# Designing a minibinder against a heavy-metal-associated domain

The target is the heavy-metal-associated domain-containing protein from Acidimicrobiia bacterium.

Target sequence: MTRPEESTMETLDISVPTVHCRSCKLTIEEALEELDGISTSDVDVDAKRVTVSYDPGAVEPAAISSAIEQAGYPVGR

Starting binder sequence: SLYEIESVMKQLANAKKRIDRIKAAGKIDPQTVSDNEKFEDFLMMQANKLKAGGKGDLEKLKANLKELDDSVAELEALL

Every structure and effect described here comes from a computed prediction of the interface, not from a measurement.

## The binder's second helix

What happens when the starting binder receives Q31I and F42Y, both in its second helix?

Result: The pair is predicted to impair binding severely, so the starting sequence remains the working design. There, Q31 rests against target H20, and F42 covers target T27, E30, A31 and E34. Tyrosine's extra hydroxyl may fit that patch poorly, but the candidate cannot be placed reliably on the target, and either replacement could be responsible.

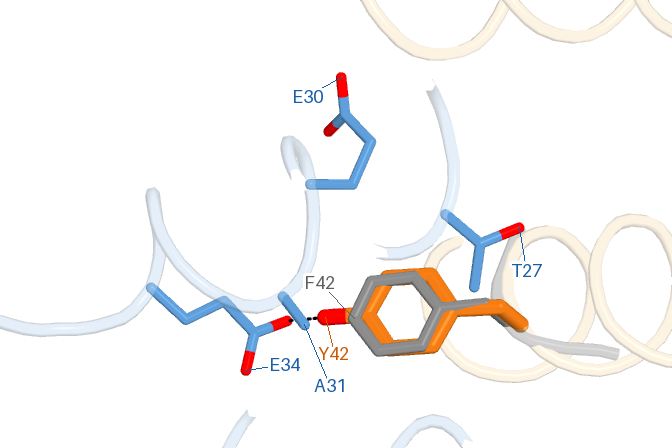
F42Y beside target T27, E30, A31 and E34, with the old side chain in gray, the new one in orange and the target's residues in blue. Dashes in these pictures mark polar contacts in a single prediction; the text counts only contacts that most of the models share.

How does the binder respond to Q46N, farther along the same helix?

Result: The modelled interaction gets weaker, and Q46 stays. Glutamine hydrogen-bonds to target E30 and E34, whereas asparagine, with the same amide on a shorter stem, hardly reaches them. Binder K38 also loses its packing against target G72, as does binder F42 against target E34. Reach appears to matter at position 46.

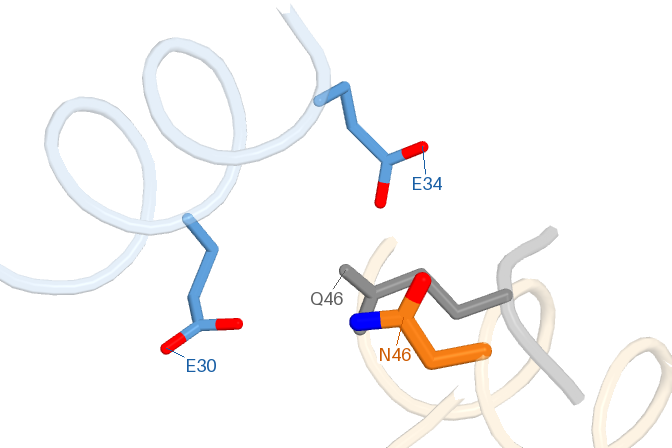
Q46N with target E30 and E34.

What about Q46Y, together with T32Q near the start of the helix?

Result: This candidate is predicted to be damaging and is set aside. Binder position 32 only grazes target H20 with either side chain. Y46 lies against target E34 but gives up the hydrogen bonds to E30 and E34, and binder F42 no longer packs against E34. Those losses are the likelier cause, although the replacements are not tested separately.

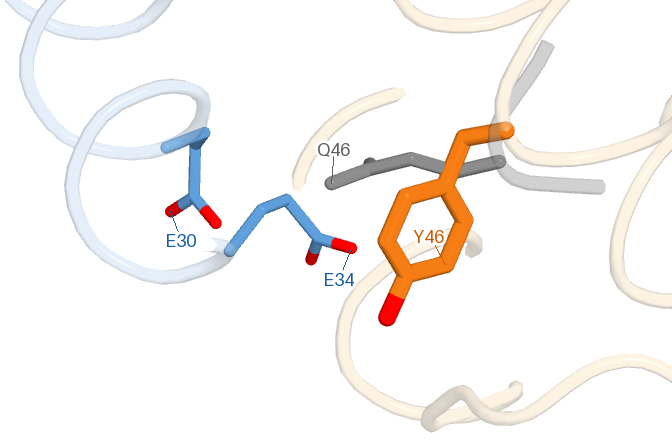
Q46Y next to target E30 and E34.

What do two aromatic replacements do, D29Y in the preceding loop and D35F in the helix?

Result: They are predicted to impair binding greatly, and neither is kept. D29 merely brushes target H20, but D35 hydrogen-bonds to target H20 and Y73 while sitting against C21, C24 and Y73. A bulky phenyl ring cannot make those hydrogen bonds, which suggests a cause, though the candidate has no dependable bound structure to inspect.

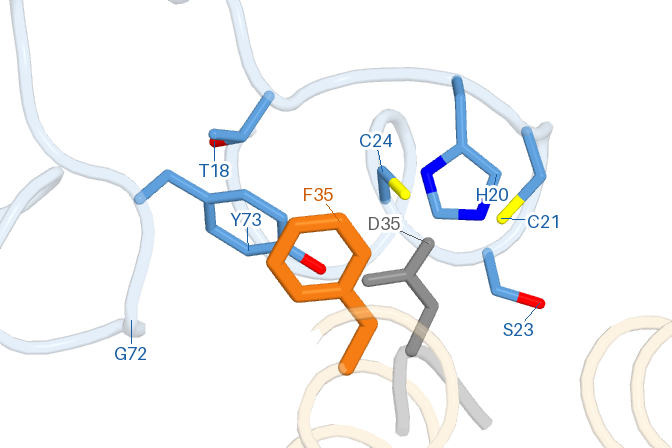
D35F among target H20, C21, C24, Y73 and their neighbours.

How does a positive charge at binder position 46, through Q46K, affect the complex?

Result: Q46K is predicted to improve binding and enters the working design. Where glutamine offers neutral hydrogen bonds, lysine forms salt bridges with target E30 and E34, lies along both, and hydrogen-bonds to the E30 backbone. Binder K60 also gains packing against target E33. A long, flexible cation seems to suit this acidic patch better than either amide or the aromatic ring.

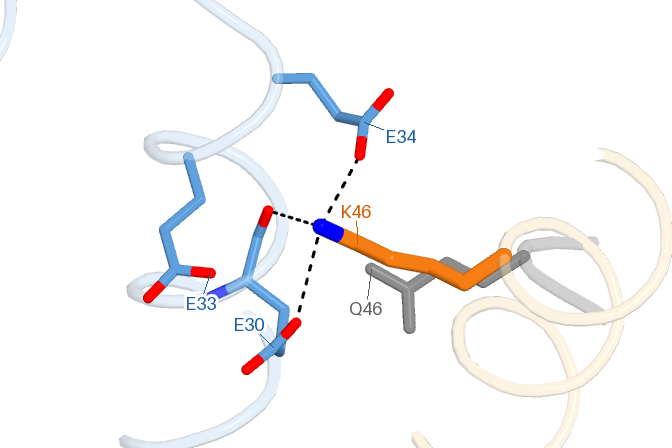
Q46K with target E30, E33 and E34.

## The middle of the interface

What follows from combining N36D and K38R in the second helix?

Result: The modelled interaction gets stronger, and both replacements are carried forward. Binder D36 hydrogen-bonds to target S23, just as asparagine does. R38 keeps lysine's packing against target G72 and Y73 but lacks its hydrogen bond to the G72 backbone. These contacts do not explain the gain, and neither replacement can be credited alone.

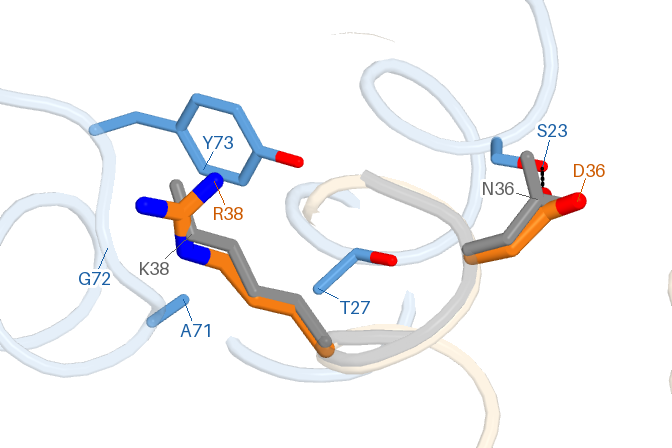
K38R and N36D with target S23, T27, A71, G72 and Y73.

How does a candidate with D36E, F39N and F42I, on successive turns of that helix, fare?

Result: It is predicted to be highly damaging and is discarded. The binder shifts, and E36 trades the hydrogen bond to target S23 for a salt bridge with target R22. Polar N39 hydrogen-bonds to target S23 where F39 packs against it, and I42 sits on target S23 and L26 instead of T27, E30, A31 and A71. Binder D35 loses its contacts with target H20, C21 and C24. The new contacts apparently do not make up for the old arrangement.

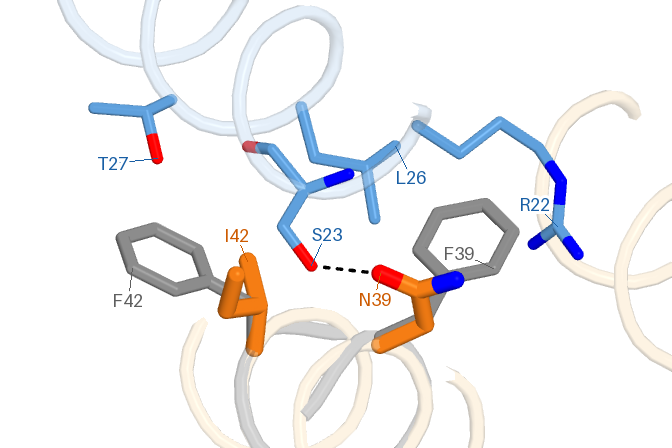
F42I and F39N near target R22, S23, L26 and T27, with the two designs superimposed.

What if the binder takes F39L and F42L, along with L79Q at its C-terminus?

Result: The combination is predicted to be advantageous and becomes the working design. L39 retains the packing against target S23 and L26 and adds T27. L42 still covers target T27, E30 and A31, though no longer A71. Leucine is hydrophobic but smaller than phenylalanine, and may fit the target helix more neatly. Position 79 makes no lasting contact before or after, so the leucines are the likelier source of the gain, but no replacement is isolated.

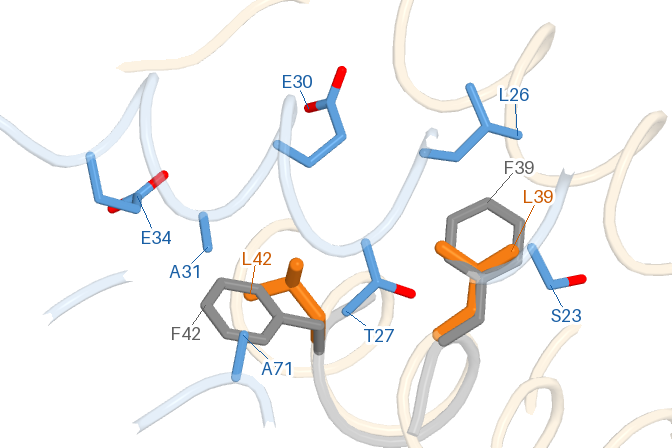
F42L and F39L with target residues including S23, L26, T27, E30 and A31.

## The target loops around H20 and Y73

What is the effect of T32V, early in the binder's second helix?

Result: It is predicted to be tolerated, with essentially no change in binding, and the working design keeps T32. Threonine and valine have similar shapes, and both only skim target H20. The hydroxyl seems to contribute little at this edge.

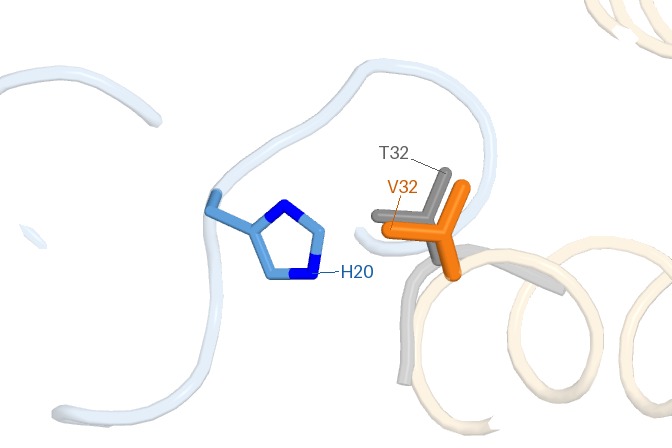
T32V beside target H20.

What comes of R38M in the second helix plus E67F in the third?

Result: The modelled interaction gets much weaker, so both are dropped. M38 still lies against target G72 and Y73, but without arginine's charge. F67 keeps the packing against target R22 and L26 and adds S23, yet cannot form glutamate's salt bridge with R22. Binder N64 gains contact with target L26, while binder S71 loses its hydrogen bond to target S23. Extra packing seems a poor substitute for these charges and polar contacts.

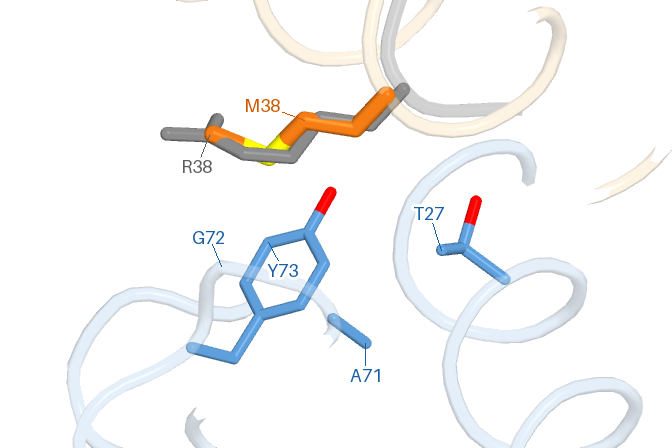
R38M with target T27, A71, G72 and Y73.

How do R38I and L39F behave alongside N64G in the third helix?

Result: Together they are predicted to impair binding, and the working design stands. The binder docks differently: I38 is away from target G72 and Y73 and scarcely reaches S23, while F39 meets target R22 and L26 rather than S23, L26 and T27. Glycine at 64 loses asparagine's hydrogen bond and packing with target E30, and may also loosen the helix. The rearrangement obscures each replacement's share.

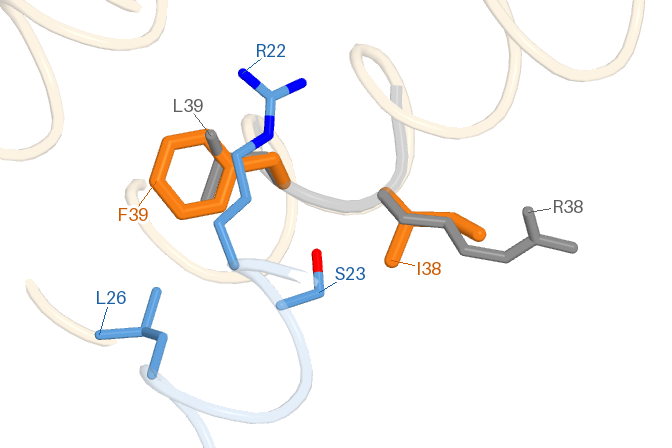
L39F and R38I near target R22, S23 and L26, with the two designs superimposed.

What does R38L do by itself?

Result: This single replacement is predicted to be very damaging, and R38 is retained. Arginine rests against target G72 and Y73, whereas the leucine candidate has no trustworthy placement. Since lysine also occupies this site in a bound design, and methionine and isoleucine appear only in poorer candidates, length combined with positive charge probably matters more than hydrophobicity.

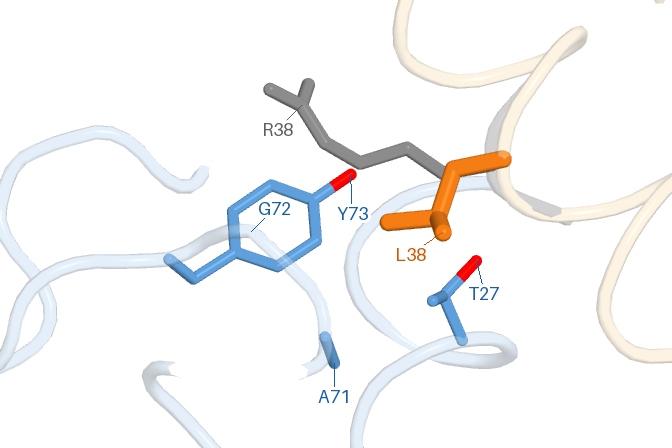
R38L overlaid on the working design, with target T27, A71, G72 and Y73.

What happens with T32N, D35Y and R38Y, all in the second helix?

Result: Predicted binding falls sharply, and none of them is adopted. No reliable complex emerges to show the new contacts. T32 is peripheral, so the likelier causes are a large ring replacing the compact D35 carboxylate between target H20 and Y73, and the removal of binder R38.

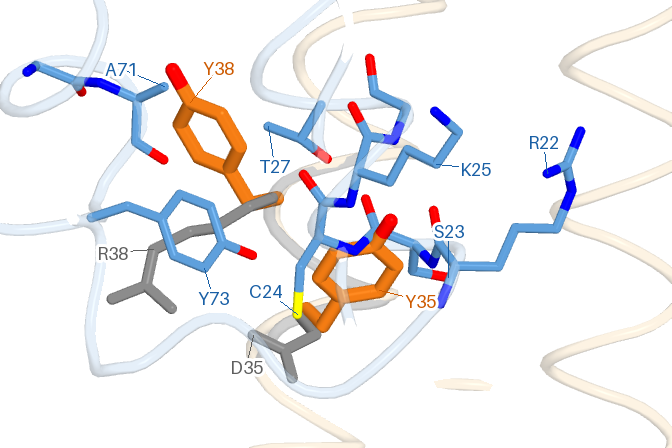
D35Y and R38Y overlaid on the working design, with target residues including S23, C24, T27, A71 and Y73.

## The target helix from R22 to E34

How does the complex respond when R38E reverses a binder charge and K46Q restores the starting glutamine?

Result: The modelled interaction gets far weaker, and the candidate is rejected. Its position on the target is uncertain. It lacks both the arginine that lies against target G72 and Y73 and the lysine that pairs with target E30 and E34, so either loss could contribute.

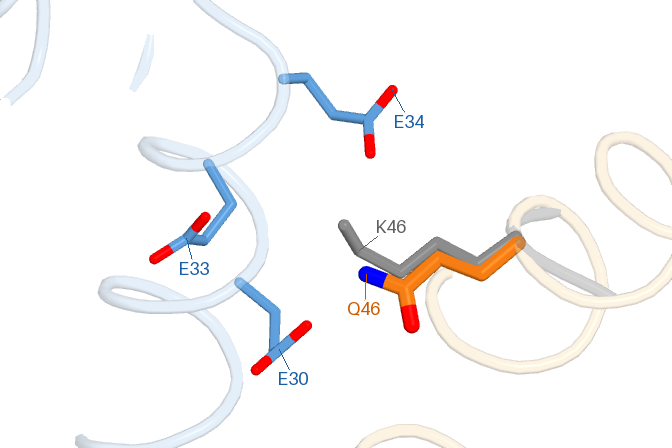
K46Q overlaid on the working design, with target E30, E33 and E34.

And what does K46Q do alone?

Result: It is predicted to impair binding, though less than the pair does, and K46 stays. Glutamine hydrogen-bonds to target E30 and E34 but cannot form salt bridges, and binder N64 loses its packing against E30. This supports a role for charge at position 46 and implies that R38E adds harm of its own in the previous candidate.

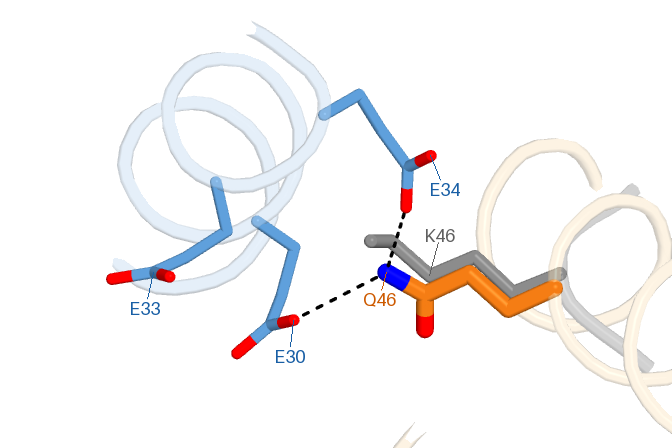
K46Q beside target E30, E33 and E34.

What if L42Q and K46L exchange the polar and hydrophobic character of neighbouring helical turns?

Result: The exchange is predicted to be severely damaging and is not carried forward. The binder slides, with Q42 hydrogen-bonding to target S23 and T27 instead of covering T27, E30 and A31. L46 meets target L26, and the salt bridges to E30 and E34 are gone. Binder D35 and D36 also lose their hydrogen bonds to target Y73 and S23, respectively. The order of hydrophobic and charged side chains may help keep the helices aligned.

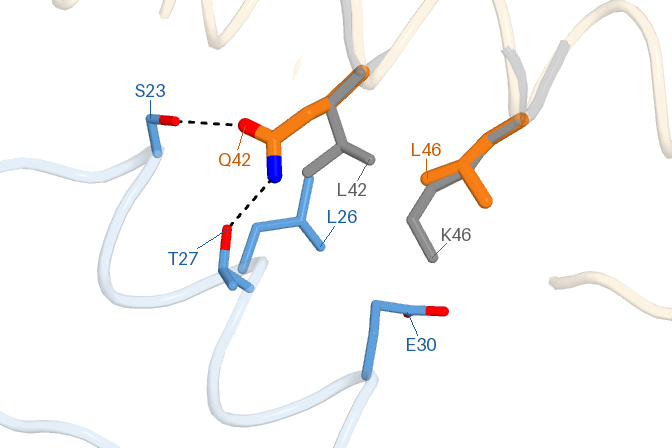
L42Q and K46L near target S23, L26, T27 and E30, with the two designs superimposed.

How do two glutamates in the second helix, D35E and L39E, fare?

Result: They are predicted to impair binding heavily, leaving the working design unchanged. In a shifted complex, the longer E35 hydrogen-bonds to target S23 rather than H20 and Y73. E39 forms a salt bridge with target R22 but gives up leucine's packing against S23 and T27. Binder R38 leaves target G72 and Y73, and binder D36 loses its hydrogen bond to target S23. A new salt bridge seems to be worth little when the surrounding contacts come apart.

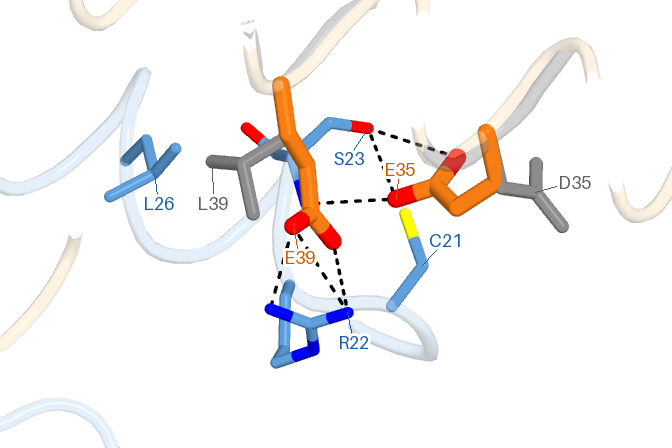
D35E and L39E near target C21, R22, S23 and L26, with the two designs superimposed.

## The interface as a whole

The best design carries N36D, K38R, F39L, F42L, Q46K and L79Q. It is predicted to bind far better than the starting binder, and its interface is modelled with confidence.

Final binder sequence: SLYEIESVMKQLANAKKRIDRIKAAGKIDPQTVSDDERLEDLLMMKANKLKAGGKGDLEKLKANLKELDDSVAELEALQ

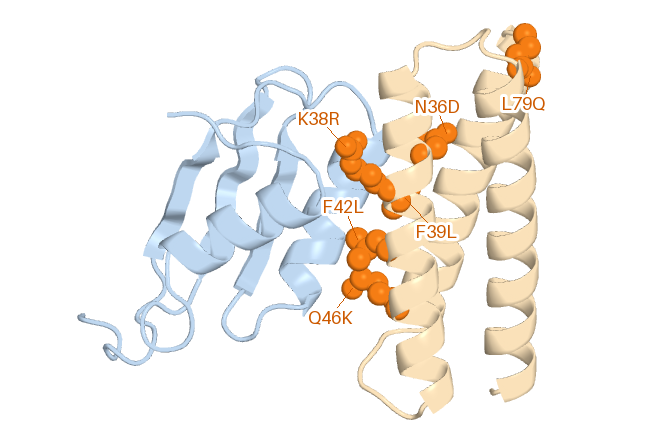
The whole final complex, with the target in pale blue, the binder in pale orange and the side chains that differ from the start as orange spheres.

The predictions favor a binder helix that runs from polar through hydrophobic to positively charged. At one end, a short aspartate at 35 hydrogen-bonds to target H20 and Y73, a small polar residue at 36 meets target S23, and a long cation at 38 lies against target G72 and Y73. In the middle, leucines at 39 and 42 cover the target helix around L26, T27 and A31. At the other end, lysine at 46 pairs with target E30 and E34, the one gain traced to a single replacement.

Binder K49, K55 and K60, never varied, add salt bridges to target E34, D36, and E30 with E33, respectively. Binder N64, E67 and S71 supply polar contacts to target E30, R22 and S23.

The predictions disfavor leucine at 38 and a neutral amide in place of lysine at 46. Judging from combined replacements, they also disfavor other losses of positive charge at 38, larger side chains at 35, polar ones at 39 and 42, and removing the polar groups at 64 and 67.